Refining a nanobody against a bacterial clan AA aspartic protease

The starting design was a 125-residue nanobody that lay across the strands of a bacterial clan AA aspartic protease and reached a neighboring helix. All structures and outcomes described here were computed, and none was tested experimentally.

Target sequence, possibly one domain of the protein: MGKVIERVKFTSLFDPNKSIEVEAVIDTGATMVVLPQNLVDELGLKKVREVKVRYANNATEVKSIYGVVTIEIKGRTGNFDVLAEAEGSQPLIGQVVLEVLDLVVDPKTRTLIPNPRSPDMPMIEIL

Starting nanobody sequence: QVQLVESGGGLVQAGGSLRLSCAASGRTSSINVMGWFRQAPGKEREFVAAISWIFGSTYYADSVKGRFTISRDNAKNTVYLQMNSLKPEDTAVYYCAASTIYRTDVSPSSNFAYWGQGTQVTVSS

Here is the predicted structure of the unmutated complex.
Amino acid sequence: MGKVIERVKFTSLFDPNKSIEVEAVIDTGATMVVLPQNLVDELGLKKVREVKVRYANNATEVKSIYGVVTIEIKGRTGNFDVLAEAEGSQPLIGQVVLEVLDLVVDPKTRTLIPNPRSPDMPMIEIL
Amino acid sequence: QVQLVESGGGLVQAGGSLRLSCAASGRTSSINVMGWFRQAPGKEREFVAAISWIFGSTYYADSVKGRFTISRDNAKNTVYLQMNSLKPEDTAVYYCAASTIYRTDVSPSSNFAYWGQGTQVTVSS
Repeated sequence: MGKVIERVKFTSLFDPNKSIEVEAVIDTGATMVVLPQNLVDELGLKKVREVKVRYANNATEVKSIYGVVTIEIKGRTGNFDVLAEAEGSQPLIGQVVLEVLDLVVDPKTRTLIPNPRSPDMPMIEIL
Repeated sequence: QVQLVESGGGLVQAGGSLRLSCAASGRTSSINVMGWFRQAPGKEREFVAAISWIFGSTYYADSVKGRFTISRDNAKNTVYLQMNSLKPEDTAVYYCAASTIYRTDVSPSSNFAYWGQGTQVTVSS
């Protein structure tokens, strides 16, 4: 059973000359974008805040959130904060990116595709 | 598709305060980040501050951190820059900018696709 992997372009929102293109795992069980610290530093991202992360074994760890990165994936773009992980860790694209960019994993092909129901979807009307 | 209108610029003495506003109109539902840049005569445009539309995170250039505060009025699609402890080196034209979400195969030509016309801030000694 293979992972869902996509090529993703990450660009510093504040400096378009700072850009990387890497493979990232699409992880629908993760919330945020995750980047290794060395890529966060290469992009020159700015620290926003710290958060406490709780693991299944009840261990906790303090992690840092950086921003802003422009993510381009499957021809769609948006701006996101990222959770920094240890150097050498796998870049991850979490559920927030899929929801904001309206992308879904196709279970038959195990690839990331635009949501077939929504490429030009009407906005939710508020009365 | 998105129009940005700045206001609040003017002349102020060093140590003083000024509040800039930027109102967004048009297809504002696509806005993901808004921010402020500035350009002094003979210098390149530089980043000042930004706020994430969805996450509420704020970001500042080192030169303004602790003195400037960016905020957003969720009800009015308006972003503010509160500038305190102003210095003569803060003198510049200040531009509001917006970055948007693209849901098609069209990449933007820059990270910030929309810009206001700018507002002059002059800080005198």

Residues are numbered sequentially along each chain, not by an antibody scheme. The nanobody's CDR1 met target L13 and N79, while framework residue F47 rested on target F14 and K46. CDR2 stretched from target F14 across V48 and D81 to the helix bearing V96 and V100. CDR3 touched target L13, the strand carrying T77 and N79, and D102. Each candidate was made from, and compared with, the best design so far, called the parent sequence. All substitutions were in the nanobody.

The first candidate combined F55L and Y59D in CDR2. F55 had rested on target V96, while Y59 had covered target F14, V48, G67 and V68 and hydrogen-bonded to D81. The pair was predicted to destabilize the complex greatly, and no reliable pose emerged. Aspartate would leave a largely nonpolar patch uncovered and bring negative charge near target D81, although the smaller leucine may also have contributed.

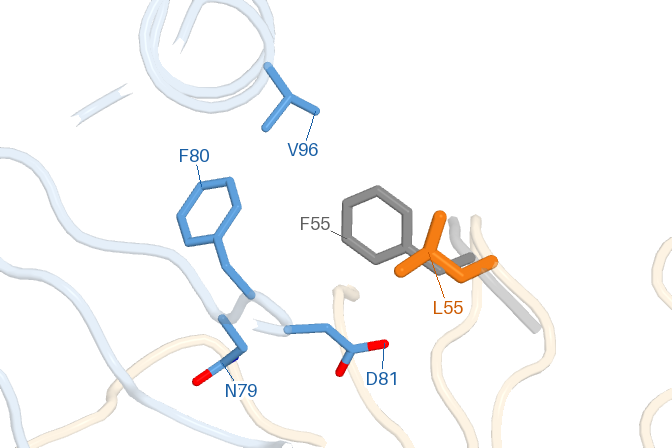
F55L laid onto the parent's pose near target N79, F80, D81 and V96, with the old side chain gray, the new one orange and target residues blue. Here and below, any dashes link polar atoms that lie close in one sampled model; only those that persist from model to model count as bonds in the text.

Y102D and F112Y came next, both in CDR3. The backbone of Y102 had hydrogen-bonded to that of target T77, and F112 had lain against target L13. This candidate ranked far lower and could not be placed with confidence. Aspartate can make the same backbone bond, so the cause may have been the missing ring, the added charge or the new hydroxyl near a leucine.

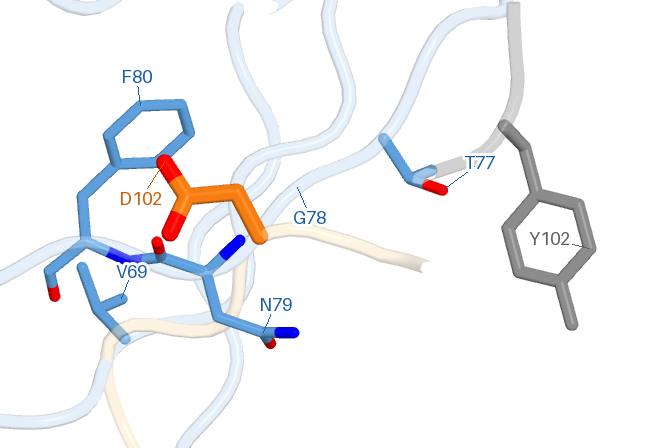
Y102D superimposed on the parent's pose, with target V69 and T77 through F80.

Another candidate carried S57D, S99T and Y102E. S57 in CDR2 had hydrogen-bonded to target R49 and D81, S99 in CDR3 to target N79, and Y102 to the backbone of target T77. The predicted effect was negative, and the binding geometry became uncertain. A serine hydroxyl can both donate and accept hydrogen bonds, whereas aspartate might suit target R49 but repel D81.

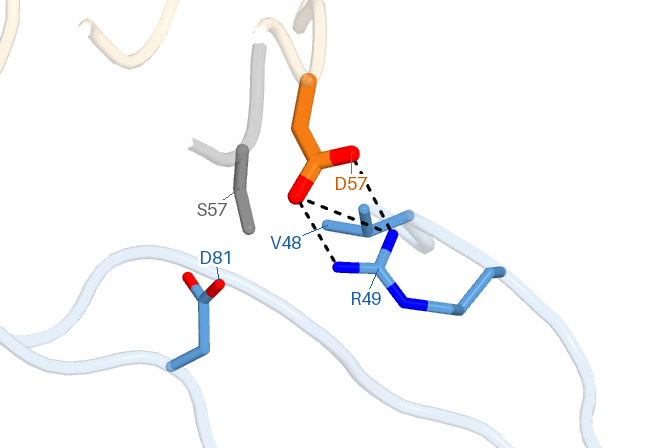
S57D beside target V48, R49 and D81.

S57T altered the same hydrogen-bonding serine and was paired with R103Q, at a CDR3 arginine that had formed a salt bridge with target D102. The result was a large predicted loss, with no dependable pose. Glutamine cannot supply the positive charge, and threonine's extra methyl group may have crowded its site.

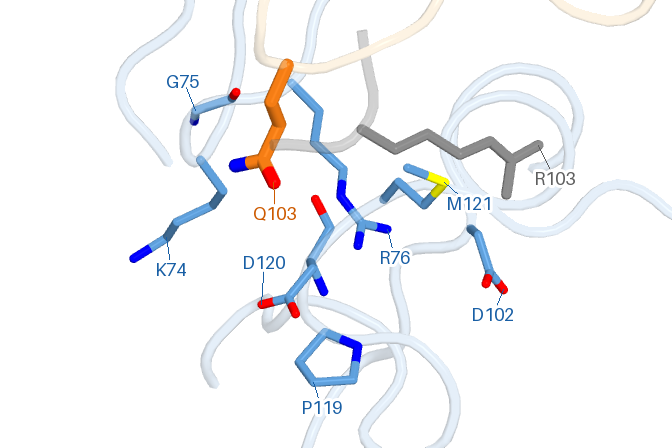
R103Q among target K74, G75, R76, D102 and P119 through M121.

Y59S, S99K and P108V were then tried together. Y59 had covered the patch around target F14, S99 had bonded to target N79, and P108 in CDR3 had only grazed target T77. The combination was predicted to diminish binding sharply, and its placement was unresolved. Serine keeps a hydroxyl but lacks tyrosine's reach and flat surface. A long lysine or the loss of a loop-stiffening proline could have added to the cost.

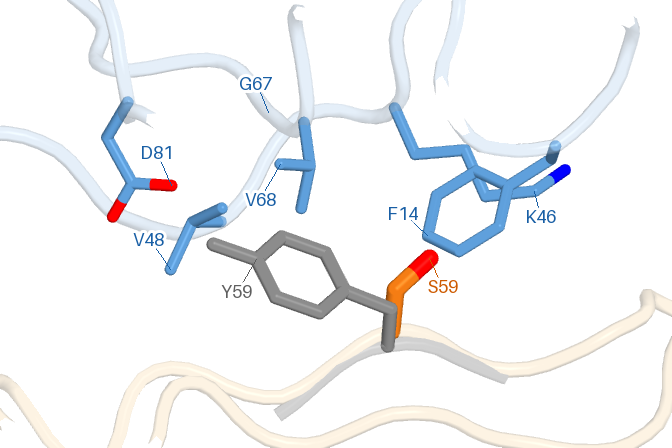
Y59S overlaid on the parent's pose, with target F14, K46, V48, G67, V68 and D81.

The next candidate introduced T100Y and R103Y in CDR3. T100 had lightly touched target T77 and N79, and R103 had paired with target D102. It ranked much lower, without a trustworthy pose. Like glutamine, tyrosine removed the charge at 103, though a bulky ring at 100 may also have disturbed the loop.

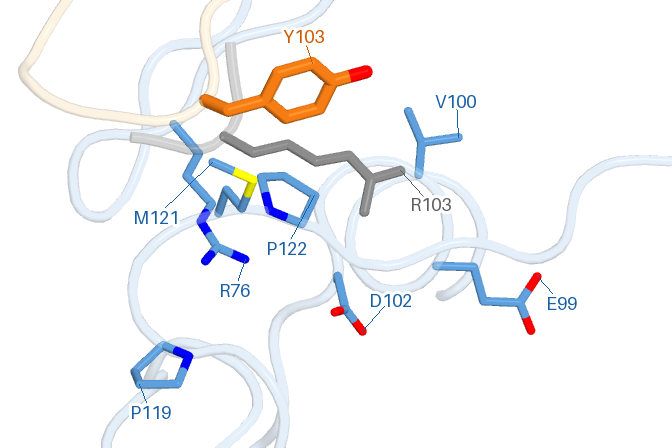
R103Y with target R76, E99, V100, D102, P119, M121 and P122.

F55Y and T100V changed the ring that rested on target V96 and the threonine that brushed target T77 and N79. Together they were predicted to stabilize the complex, and this candidate became the parent sequence. Y55 lay against target F80 and D81, the new valine remained in light contact, and R103 gained packing against target L101. Tyrosine plausibly suited a site that mixes aromatic and polar groups, while valine preserved threonine's branched shape. Their contributions could not be separated.

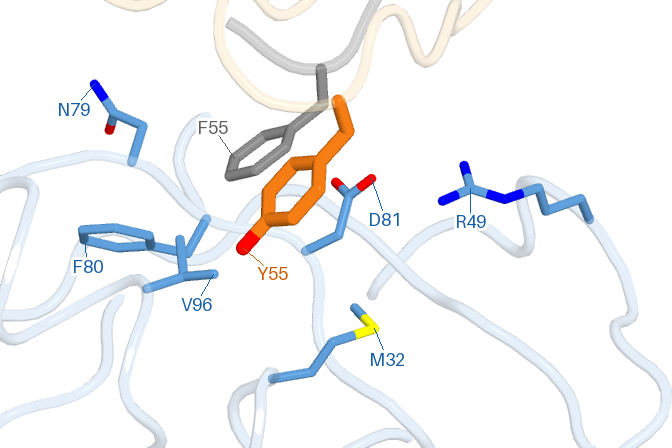
F55Y surrounded by target M32, R49, N79, F80, D81 and V96.

Y59V and S110G were made on this new parent. Y59 had spanned target F14 through to D81, whereas S110 in CDR3 had no persistent target contact. A large predicted loss followed, and no pose was well supported. Valine is nonpolar but short and unable to hydrogen-bond through its side chain, suggesting that hydrophobicity alone was not enough at 59. Glycine may also have loosened CDR3.

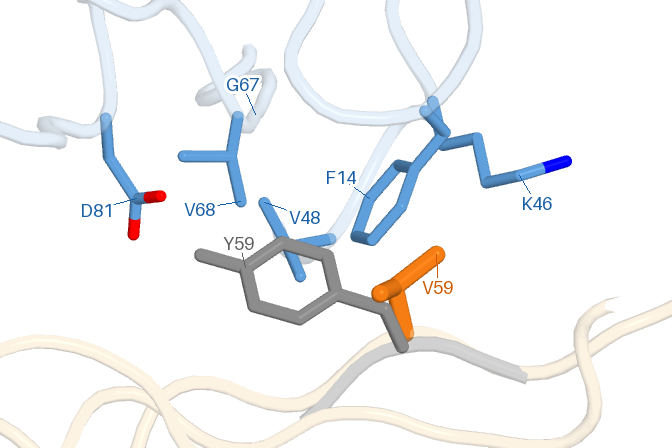
Y59V placed on the parent's pose, with target F14, K46, V48, G67, V68 and D81.

The following candidate combined I54V, Y55S and T104D. I54 in CDR2 had packed against target F80 and V100, Y55 against target F80 and D81, and T104 in CDR3 had skimmed target G75 and R76. The predicted effect was strongly negative, leaving the pose in doubt. Shrinking both CDR2 side chains probably uncovered target F80, and any attraction between the aspartate and target R76 did not make up the difference.

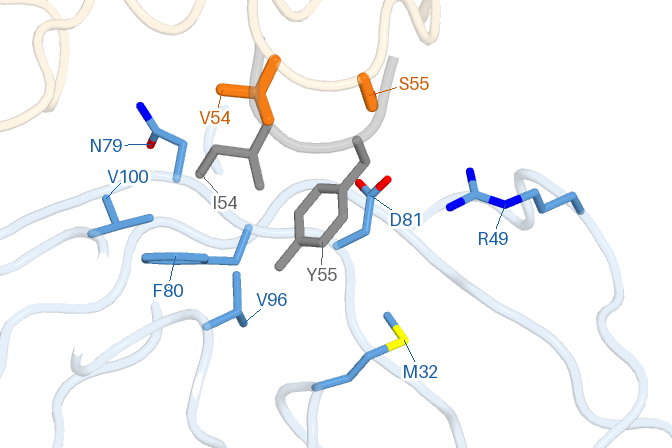
Y55S and I54V near target M32, R49, N79, F80, D81, V96 and V100.

Y55G and S110E revisited the tyrosine on target F80 and D81 and the serine that lacked a steady partner. These substitutions were predicted to destabilize the complex severely, and the nanobody found no convincing position. Leucine, serine and glycine at 55 had now all appeared in lower-ranking candidates, consistent with a need for an aromatic ring, although none was tested alone.

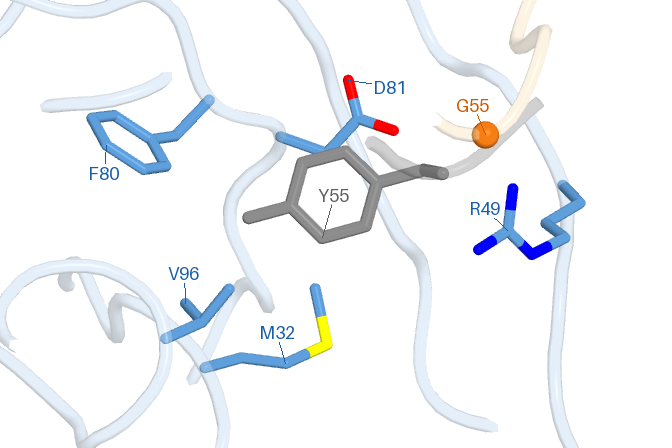
Y55G with target M32, R49, F80, D81 and V96.

N32Q in CDR1 was coupled with S107K in CDR3. N32 had packed against target N79 and hydrogen-bonded to its backbone and side chain, and S107 had hydrogen-bonded to target E72. The candidate ranked far below its parent. Q32 kept those bonds and also touched target G78, and K107 formed a salt bridge with target E72. However, the pose shifted, and R103 lost its packing on target L101 and its bond to the backbone of target V100. The longer side chains may have made their own contacts at the expense of the overall fit.

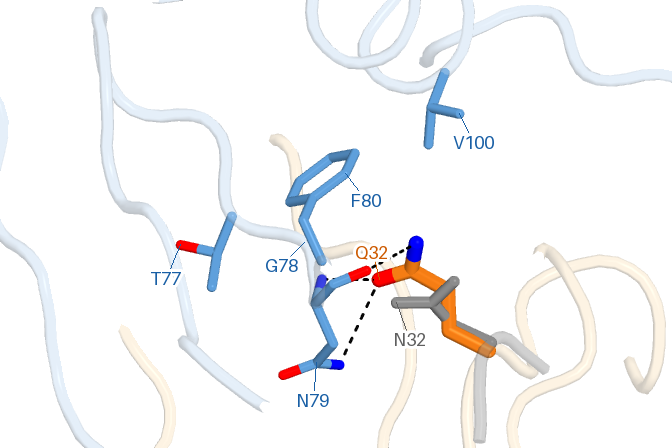
N32Q beside target T77, G78, N79, F80 and V100.

T58Q, S99A and T104Y followed. T58 in CDR2 had no stable contact, S99 had hydrogen-bonded to target N79, and T104 had barely reached target G75 and R76. The set was predicted to boost binding and was adopted as the parent sequence. Q58 grazed target V48, A99 packed against target L13, and Y104 rested on target D120, while I54 gained contact with target V96. The added packing may have outweighed the lost serine bond, with a small nonpolar alanine fitting beside the leucine and tyrosine extending the interface.

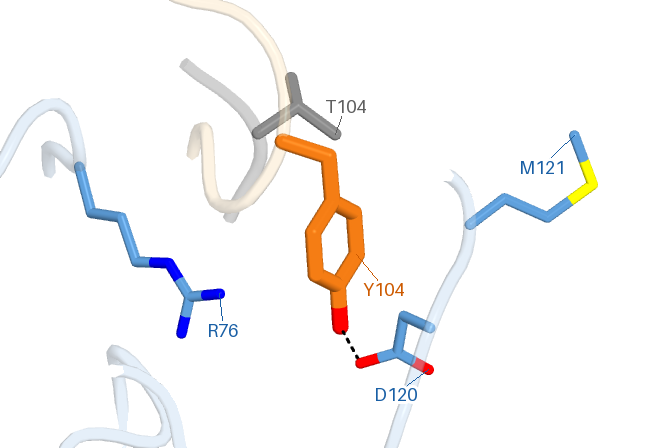
T104Y next to target R76, D120 and M121.

The next candidate made I101S, S109G and N111R in CDR3. I101 had packed on target V100, S109 had no regular partner, and N111 by then only brushed target L13 and P16. This gave a predicted gain, and these substitutions were carried forward too. The new residues made little or no contact themselves. Elsewhere, nanobody V100 gained a backbone hydrogen bond to target N79, R103 packed on target D102, and V33 moved from target N79 to V68, while I54 lost target V96. The benefit may have come from CDR3 settling differently against the strand.

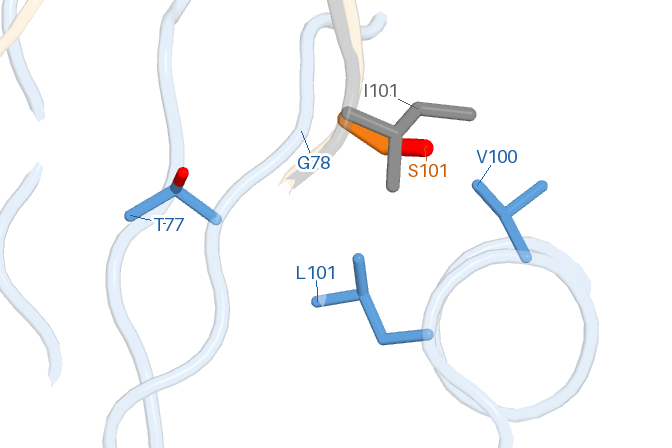
I101S with target T77, G78, V100 and L101.

S101T, Y102A and R111K were then combined. S101 had lightly touched target T77, G78, V100 and L101, Y102 had bonded to the backbone of target T77, and R111 had grazed target L13. Binding was predicted to diminish greatly. All three positions kept their contacts, but nanobody V100 lost its bond to target N79, S107 lost one to target T77, and V33 returned from target V68 to N79. The direct contacts did not explain the loss, which may have reflected a change in loop shape.

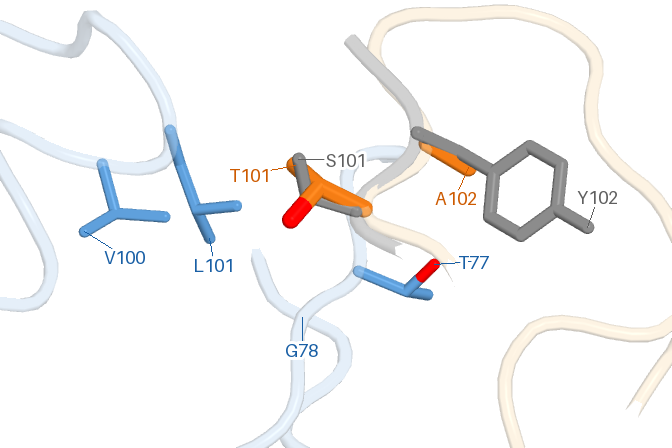
S101T and Y102A beside target T77, G78, V100 and L101.

Q58Y, V100S and S101F altered the glutamine grazing target V48, the valine whose backbone bonded to target N79, and the serine near target G78. The candidate ranked much lower and yielded no credible pose. Serine favors an extended backbone less than valine does, and a rigid phenyl ring may have been hard to fit between the target's strand and helix.

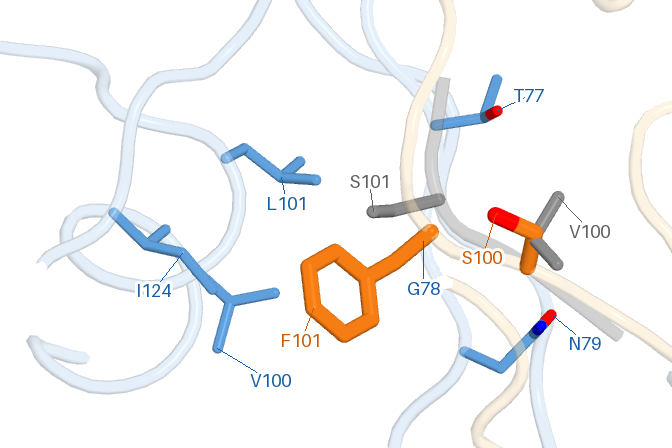
S101F and V100S near target T77, G78, N79, V100, L101 and I124.

A further candidate carried S57D, A99S and S101R. S57 had packed on target V48 and bonded to R49 and D81, A99 had rested on target L13, and S101 had lightly touched the target's strand and helix. The predicted effect was strongly negative, with no settled pose. Aspartate again risked repelling target D81, and arginine may have crowded position 101. Serine at 99 had been tolerated earlier, making it a less likely main cause.

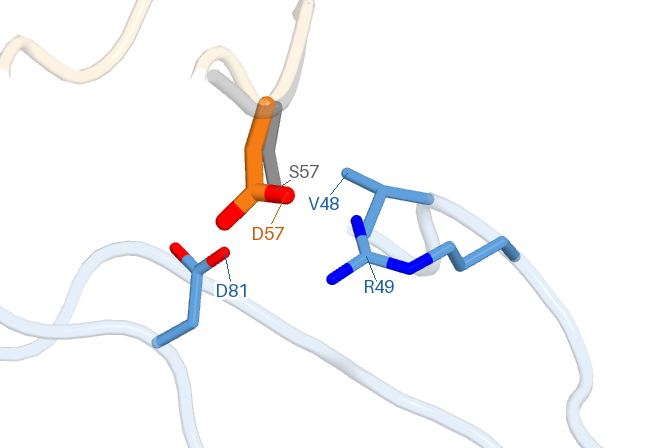
S57D mapped onto the parent's pose, with target V48, R49 and D81.

The best design was therefore the parent sequence carrying F55Y, T58Q, S99A, T100V, I101S, T104Y, S109G and N111R. It ranked far higher than the start, and its interface was predicted with confidence.

Final nanobody sequence: QVQLVESGGGLVQAGGSLRLSCAASGRTSSINVMGWFRQAPGKEREFVAAISWIYGSQYYADSVKGRFTISRDNAKNTVYLQMNSLKPEDTAVYYCAAAVSYRYDVSPGSRFAYWGQGTQVTVSS

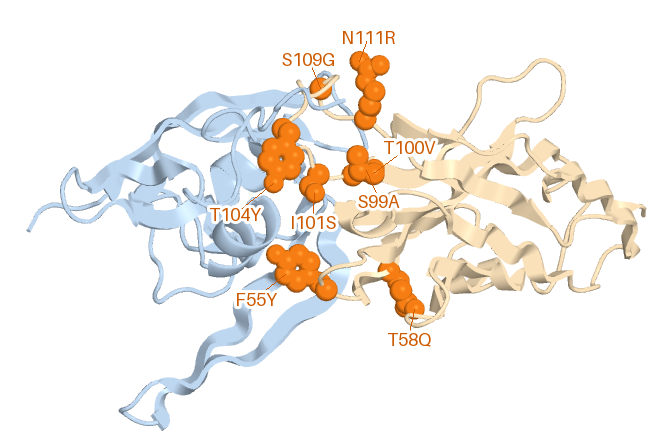
The final complex, with the target pale blue, the nanobody pale orange and the side chains that differ from the start as orange spheres.

Because substitutions always came in groups, the preferences at individual positions remain inferences. The predictions favored aromatic cover for the target's nonpolar patches: Y59 over target F14, V48 and V68 with a hydrogen bond to D81, and Y55 with I54 over target F80 and the helix. Nanobody F47, A50 and F112 surrounded target F14, while V33, A99 and F112 met target L13. Short polar side chains suited the hydrogen-bonding sites, with N32 at target N79, S57 at target R49 and D81, S107 at target T77, and S110 at target T11, S12 and T70.

Along the target strand from R76 to N79, the predictions favored backbone hydrogen bonds from nanobody V100, Y102 and R103. They also favored serine at 101, arginine at 103 reaching target L101 and D102, and tyrosine at 104 against target D120. They disfavored candidates that removed the rings at nanobody positions 55, 59 or 102, placed acidic residues near target D81, replaced R103, put phenylalanine or arginine at 101, or lengthened 32 and 107 together.